# Mutating a nanobody against an AMP-binding protein

A tyrosine on one of the target's helices stood out at this site, offering both an aromatic ring for packing and a hydroxyl for hydrogen bonding. The target was an AMP-binding protein from Enterobacteriaceae, and the binder was a 126-residue nanobody (VHH). All structures and outcomes here were predicted by computer, and none was measured.

Target sequence: DAVERVARYLRQQGIGRGQVVGIIAEHSAQTVMVIYGILRCGAAFLPLNPALPTTRLYAMCRKAQVAHILYDPAMHELTQALALPASSLLQALATSALARE

Starting nanobody: QVQLVESGGGLVQAGGSLRLSCAASGNIYNIDAMGWYRQTPGSQRELVATIRSKKFGEAGNTNYVDSVKGRFTISGDNAKNTVYLQMSSLKPEDTAVYYCNLIDDLPRADELYHYWGQGTQVTVSS

A model of the two together, with the target as the first chain:
């Protein structure tokens, strides 16, 4: 289940209750599953519109205390400028448990 | 007019340690954050670690990408405008050019300036 995989991935990154995850992605069914995964791990999400100036996106992340960004691979350069831990949506969706049992 | 000078890179065997330093000088108004990024040939530059200068509160002062958590430690010396990256338990996949980054929070609220160093090579042999 994509939702559970994303939630598991985020927990492995130390993300959960009381934290905010930024999303830089196109509207899609995949993005919806990622959002539910964020909620499933107890975190809140913050949509980051890539059409906004980078300085504004940076300020939004500071105000919300974003802990991690999930992004479409095409947005790598923009995401890098925000200076926060980040992973592509594909990485989060492809995750099995990092610690194998 | 902001200059970032990295040092401490080099060749090290897997399992070893290195300490990177980055000293900032010039007309720095208000450092919001400093950090380290790395890049391998054929790949995009990626964040390694950041530390927020003048951070208040307990949480969010440092951030690390998952692949280095527990192995790398970022720290700063505000009196020297210097950031350090202590790298331990190094792996061949840590091989990259490491770039220092500084974000200066200028007095005009609509301006945010990223400054970059020239990079220092870290090579981890197996």
């Amino acid at each position: 289940d994509a939702v559970e995989r994303v939630a598991r991935y985020l927990r492995q990154q130390g993300i959960g209750r009381g934290q905010v995850v930024g999303i830089i992605a196109e509207h899609s069914a995949q993005t919806v599953m990622v959002i539910y995964g964020i909620l499933r791990c107890g975190a809140a999400f913050l949509p980051l519109n890539p059409a906004l100036p980078t300085t504004r996106l940076y300020a939004m992340c500071r105000k919300a205390q974003v802990a991690h960004i999930l992004y479409d691979p095409a947005m790598h350069e923009l995401t890098q400028a925000l200076a926060l831990p980040a992973s592509s949506l594909l990485q989060a969706l492809a995750t099995s448990a990092l610690a194998r049992e | 007019q902001v200059q970032l000078v990295e040092s401490g890179g080099g060749l090290v065997q897997a399992g070893g340690s290195l300490r990177l330093s980055c000293a900032a000088s010039g007309n720095i108004y208000n450092i919001d954050a400093m950090g380290w990024y790395r890049q391998t040939p054929g790949s995009q530059r990626e964040l390694v670690a950041t530390i927020r200068s003048k951070k208040f509160g307990e949480a969010g002062n440092t951030n690390y990408v998952d692949s280095v958590k527990g192995r790398f430690t970022i720290s700063g010396d505000n009196a020297k405008n210097t950031v350090y990256l202590q790298m331990s338990s190094l792996k061949p996949e840590d091989t990259a050019v490491y770039y220092c980054n500084l974000i200066d929070d200028l007095p005009r609220a609509d301006e945010l300036y990223h400054y970059w160093g020239q990079g220092t090579q870290v090579t981890v042999s197996s």

Numbering ran sequentially along each chain, without an antibody scheme. Initially, binder D32, I103 and L112 touched that tyrosine, target Y58, while binder D32 and D105 formed salt bridges with target R62. The nanobody framework met target Q13, H76, Q80, L84 and P85. Each mutant was made from, and compared with, the best design so far, called the working design.

## R52F

Binder R52, in CDR2, lay against target R62, placing like charges close together. Replacing it with phenylalanine ranked better. The ring packed against target Y58, R62, A83 and L84, and binder T50 gained a hydrogen bond to the target's A83 backbone. Relief of repulsion and broader nonpolar contact probably both helped. This mutant became the working design.

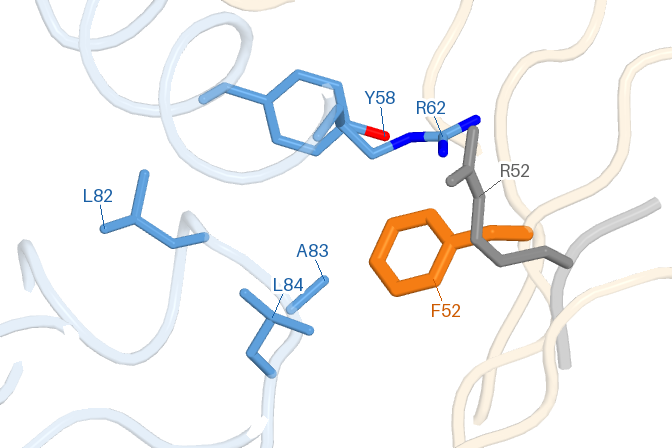
R52F beside target Y58, R62, A83 and L84, with the old side chain gray, the new one orange and target residues blue. These views use one predicted model apiece and draw its polar contacts as dashes; the text follows the consensus of the predictions, so the two can differ.

## F52L and S53G

Leucine replaced the ring spanning target Y58, R62, A83 and L84, and glycine replaced binder S53, which grazed R62. The pair came out behind in the prediction. Of those target residues, L52 reached only R62, while G53 made no lasting contact. Reduced packing was a likely cause, though added loop flexibility could have contributed.

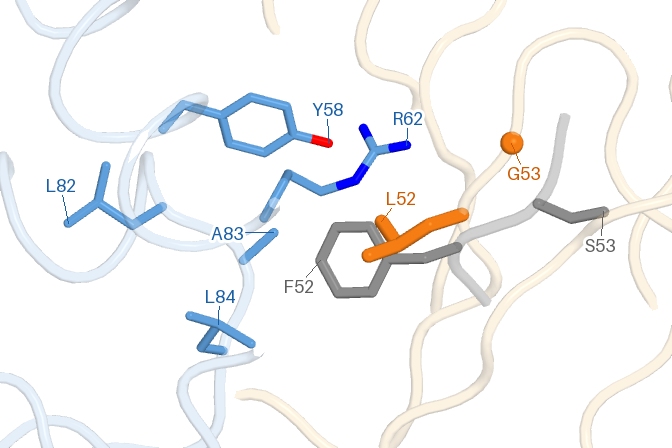
F52L and S53G with target Y58, R62, A83 and L84.

## D32W

Binder D32, in CDR1, packed against and hydrogen-bonded to target Y58, and paired with the charge of target R62. Tryptophan here ranked far worse, and no reliable binding arrangement emerged. The bulky ring probably crowded a spot suited to a small acid, besides removing the salt bridge.

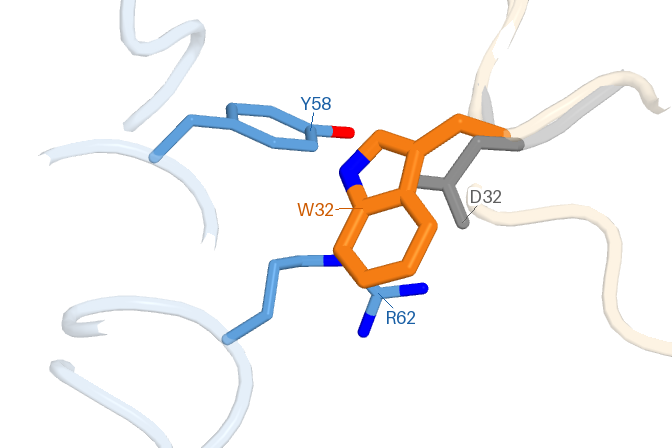
D32W laid onto the earlier design's pose, with target Y58 and R62.

## F52E

Glutamate took the place of binder F52 against target Y58, R62, A83 and L84. The modelled interaction got weaker. E52 formed a salt bridge with R62 but lost the ring's other partners, suggesting that charge pairing could not make up for uncovering this nonpolar patch.

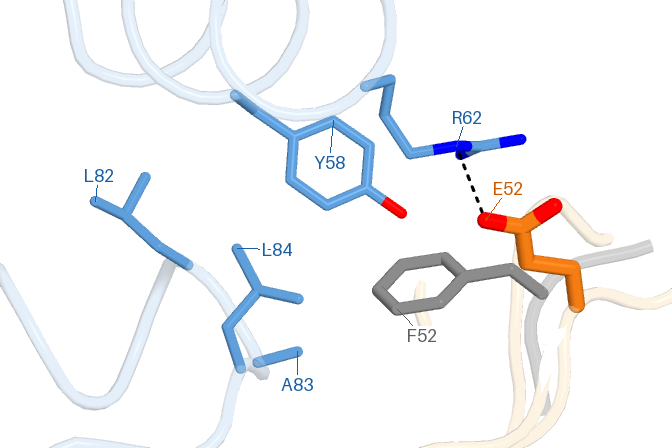
F52E with target Y58, R62, A83 and L84.

## E111M

Binder E111, in CDR3, only brushed target T55. With methionine there, the ranking was essentially unchanged, and the mutation was not kept. M111 stayed just as peripheral, which probably explained the indifference, although the backbone of binder D110 lost a hydrogen bond to T55.

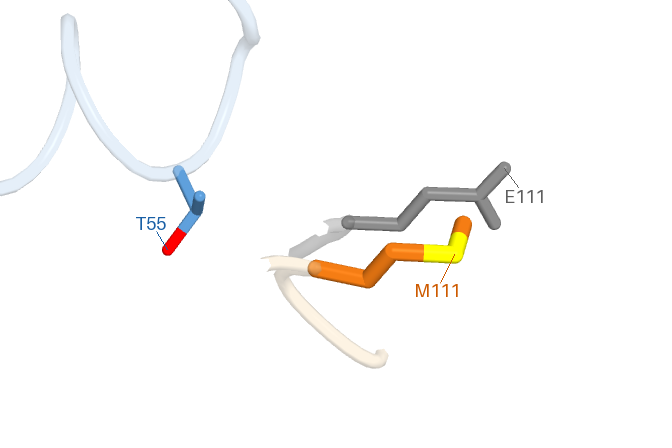
E111M near target T55.

## T50I

Isoleucine replaced binder T50, the CDR2 residue hydrogen-bonded to the target's A83 backbone. The mutant came out about level, so threonine stayed. I50 packed against A83 and the pose shifted: binder F56 gained contact with target A67, L84 and P85, while binder Y37 lost target Q80. New packing may have offset the lost hydrogen bonds.

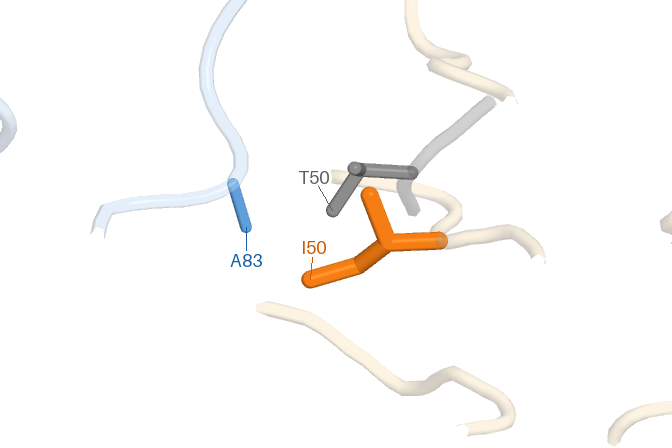
T50I beside target A83.

## A33G and I103M

Both mutations lay near target Y58, which binder A33 skimmed and binder I103 rested against. Together they were computed to be highly unfavorable, leaving the nanobody's placement uncertain. Glycine and methionine may have loosened the surface holding the tyrosine, but their effects were not separated.

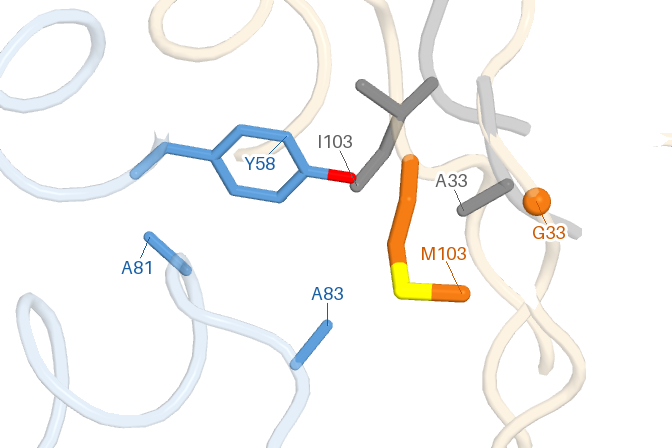
I103M and A33G with target Y58, A81 and A83.

## T50H

Binder T50, with its bond to the target's A83 backbone, was changed to histidine. This ranked far worse and gave no dependable complex. Since isoleucine had been tolerated without that bond, the ring's shape was a likelier problem than the missing hydroxyl.

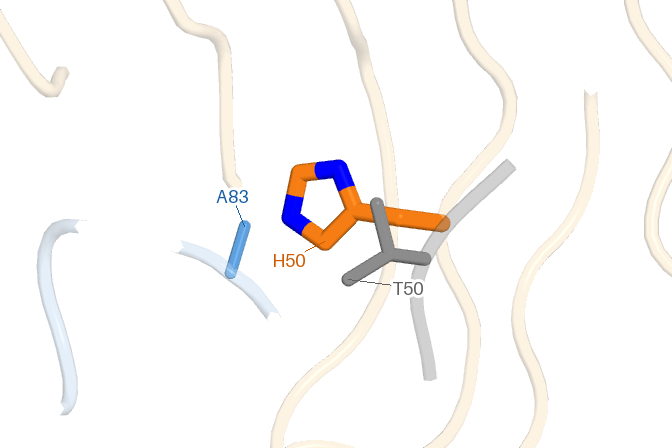
T50H beside target A83.

## L112E

In CDR3, binder L112 sat against target T54, T55 and Y58. The glutamate mutant fell far behind in the prediction and could not be placed with confidence. Putting a charge where leucine had packed probably cost hydration without supplying a nearby countercharge.

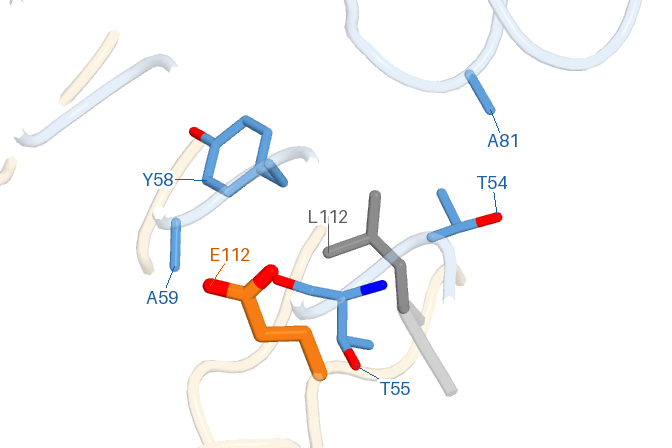
L112E with target T54, T55, Y58, A59 and A81.

## T50K

Lysine was substituted for binder T50, the partner of the target's A83 backbone. The mutation was computed to be strongly unfavorable, with no trustworthy pose. A long, charged side chain seemed ill suited to a space that had accepted compact, beta-branched ones.

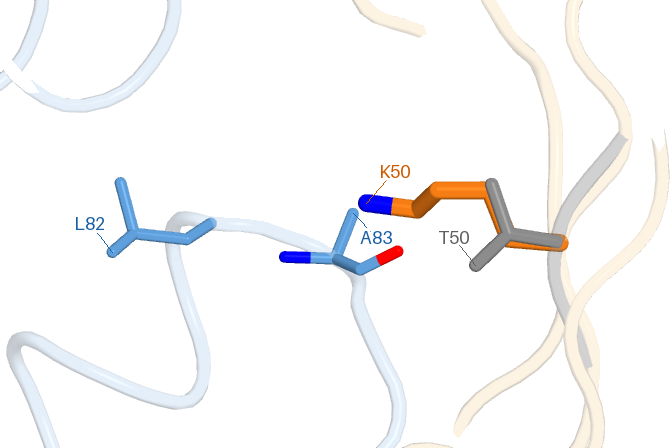
T50K laid onto the earlier design's pose, with target L82 and A83.

## E58Q

Binder E58, in CDR2, had no consistent contact with the target. Changing it to glutamine made the modelled interaction stronger. Q58 hydrogen-bonded to the target's R62 backbone and packed against target Q65, while binder S53 and F56 also gained contacts with R62. An amide can donate a hydrogen bond to a backbone carbonyl, as a carboxylate cannot, which may have drawn the loop in. E58Q joined R52F in the working design.

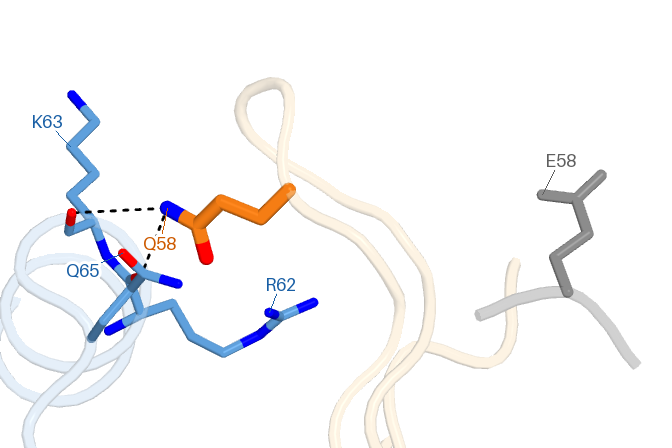
E58Q with target R62, K63 and Q65, the old binder laid onto the new pose.

## F52R and A109G

Binder F52, covering target Y58, R62, A83 and L84, reverted to arginine, while binder A109, at the edge of target T55, became glycine. The mutant ranked far worse. R52 again faced the positive charge of R62 and lacked the wider packing, whereas G109 remained marginal. The earlier single mutation at 52 pointed to the reversion as the main cause.

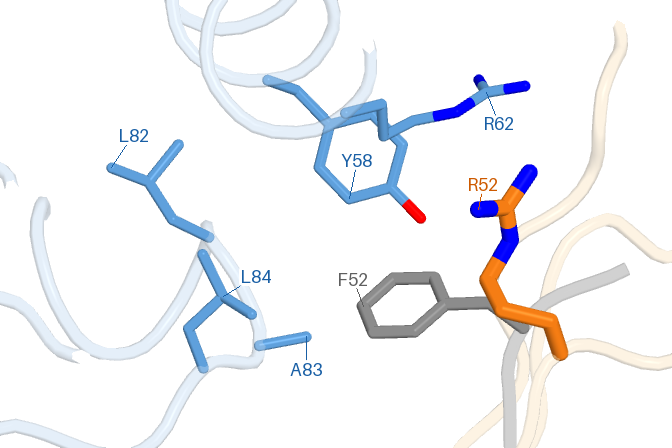
F52R with target Y58, R62, A83 and L84.

## Y29R and D105W

Arginine replaced binder Y29 in CDR1, and tryptophan replaced binder D105 in CDR3. Neither old residue held a steady target contact, as the initial D105 salt bridge had not persisted. The pair came out ahead in the prediction, and both were carried forward. W105 lay across target Y58, A59 and R62, while R29 found no regular partner. Indole packing along the helix was the plausible explanation, but neither mutation was tested alone.

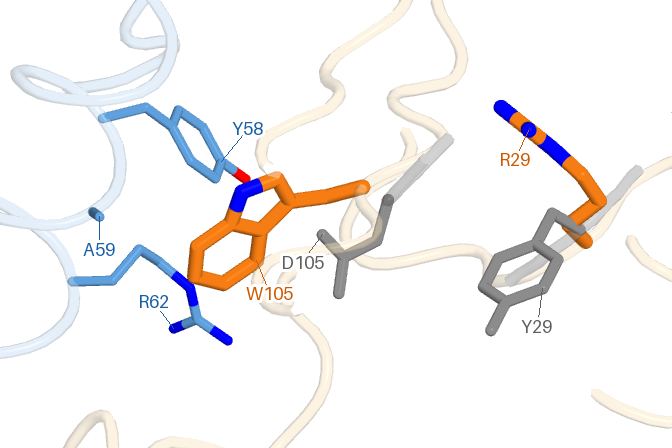
D105W and Y29R with target Y58, A59 and R62.

## I103Q

Binder I103, packed against target Y58, became glutamine. The modelled interaction weakened. Q103 kept that contact, reached target A83 and hydrogen-bonded to the target's A81 backbone. However, binder H114 lost its own bond to A81, and binder F52 lost Y58. The new contacts apparently came at the neighbors' expense.

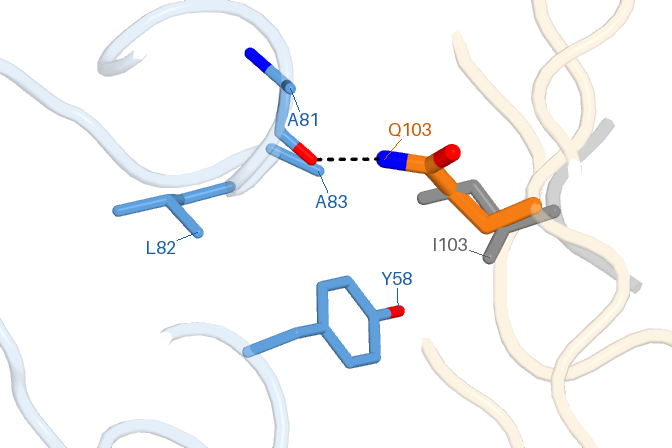
I103Q with target Y58, A81, L82 and A83.

## I103T

Threonine was then tried for binder I103, beside target Y58. It made no appreciable difference to the ranking and was not adopted. T103 still packed against the tyrosine, suggesting that a compact, branched shape sufficed even with a hydroxyl.

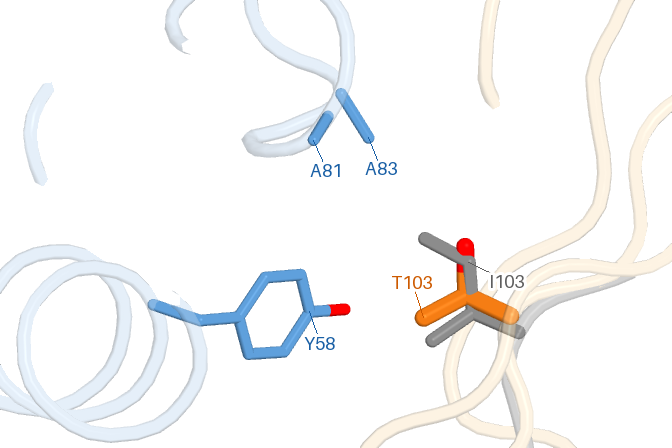
I103T with target Y58, A81 and A83.

## A59L

Binder A59, in CDR2, made only glancing contact with target Q65. Leucine ranked about the same, leaving the working design unchanged. The larger side chain found no stable partner, so it presumably added little to the interface.

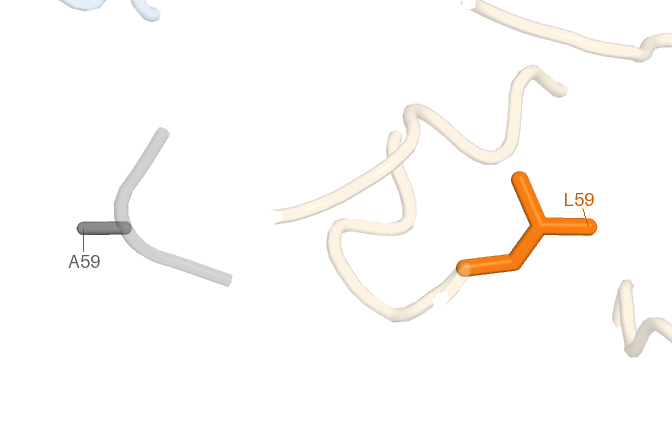
A59L, the old binder laid onto the new pose, with no target residue close enough to draw.

## T50Q and D110Y

Glutamine and tyrosine replaced binder T50 and D110, which hydrogen-bonded to the target's A83 backbone and to target T55, respectively. The combination came out far behind in the prediction. Q50 scarcely reached A83, and Y110 packed against T55. Binder L47 lost contacts with target Q80 and A83, and binder F52 lost target Y58. A poor fit at 50 would have matched the histidine and lysine results, although D110Y could have shared the blame.

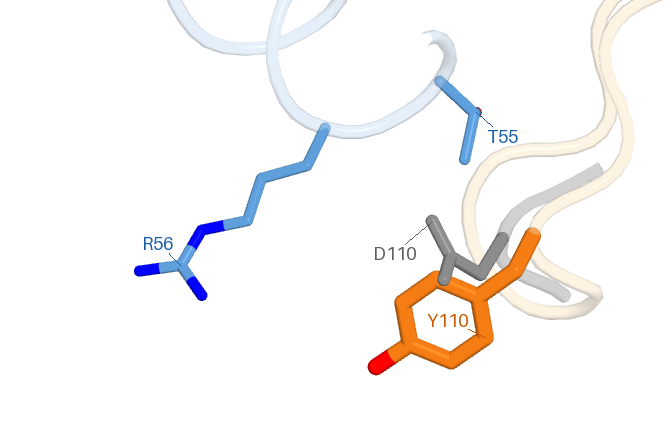
D110Y with target T55 and R56.

## G57I

Binder G57, a CDR2 residue without a persistent target contact, became isoleucine. The prediction was roughly neutral, and glycine was retained. I57 merely grazed target Q65, probably too lightly to matter.

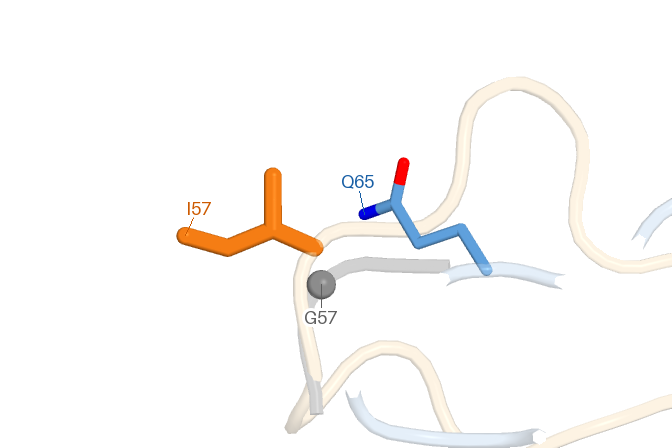
G57I near target Q65.

## The design with Y29R, R52F, E58Q and D105W

The best design overall carried these four mutations. It ranked far better than the starting nanobody, and its interface was predicted with confidence.

Final sequence: QVQLVESGGGLVQAGGSLRLSCAASGNIRNIDAMGWYRQTPGSQRELVATIFSKKFGQAGNTNYVDSVKGRFTISGDNAKNTVYLQMSSLKPEDTAVYYCNLIDWLPRADELYHYWGQGTQVTVSS

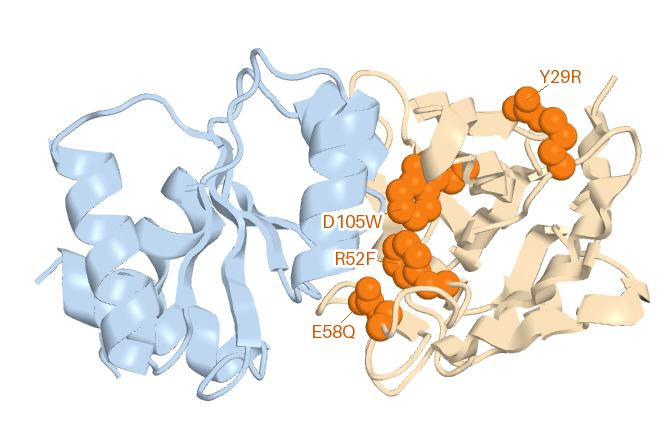
The whole final complex, with the target pale blue, the binder pale orange and side chains differing from the start as orange spheres.

## What the predictions favored

The predictions favored a binder that enclosed target Y58 and R62. That meant an aromatic ring at binder position 52, a small acid at 32, a compact branched residue at 103 and a nonpolar one at 112. Glutamine was preferred to glutamate at binder position 58, and tryptophan at 105 extended the packing, though it was assessed only alongside Y29R.

Binder Y37, L47, T50 and H114 hydrogen-bonded to the target backbone at Q80, A81 and A83. Of these binder positions only 50 was varied, and it accepted threonine or isoleucine. Mutations at the binder's peripheral positions 57, 59 and 111 changed little.

The predictions argued against either charge at binder position 52, tryptophan at 32, histidine or lysine at 50, glutamine at 103 and glutamate at 112. A new salt bridge or hydrogen bond was not enough to improve a design when it came with less packing around target Y58.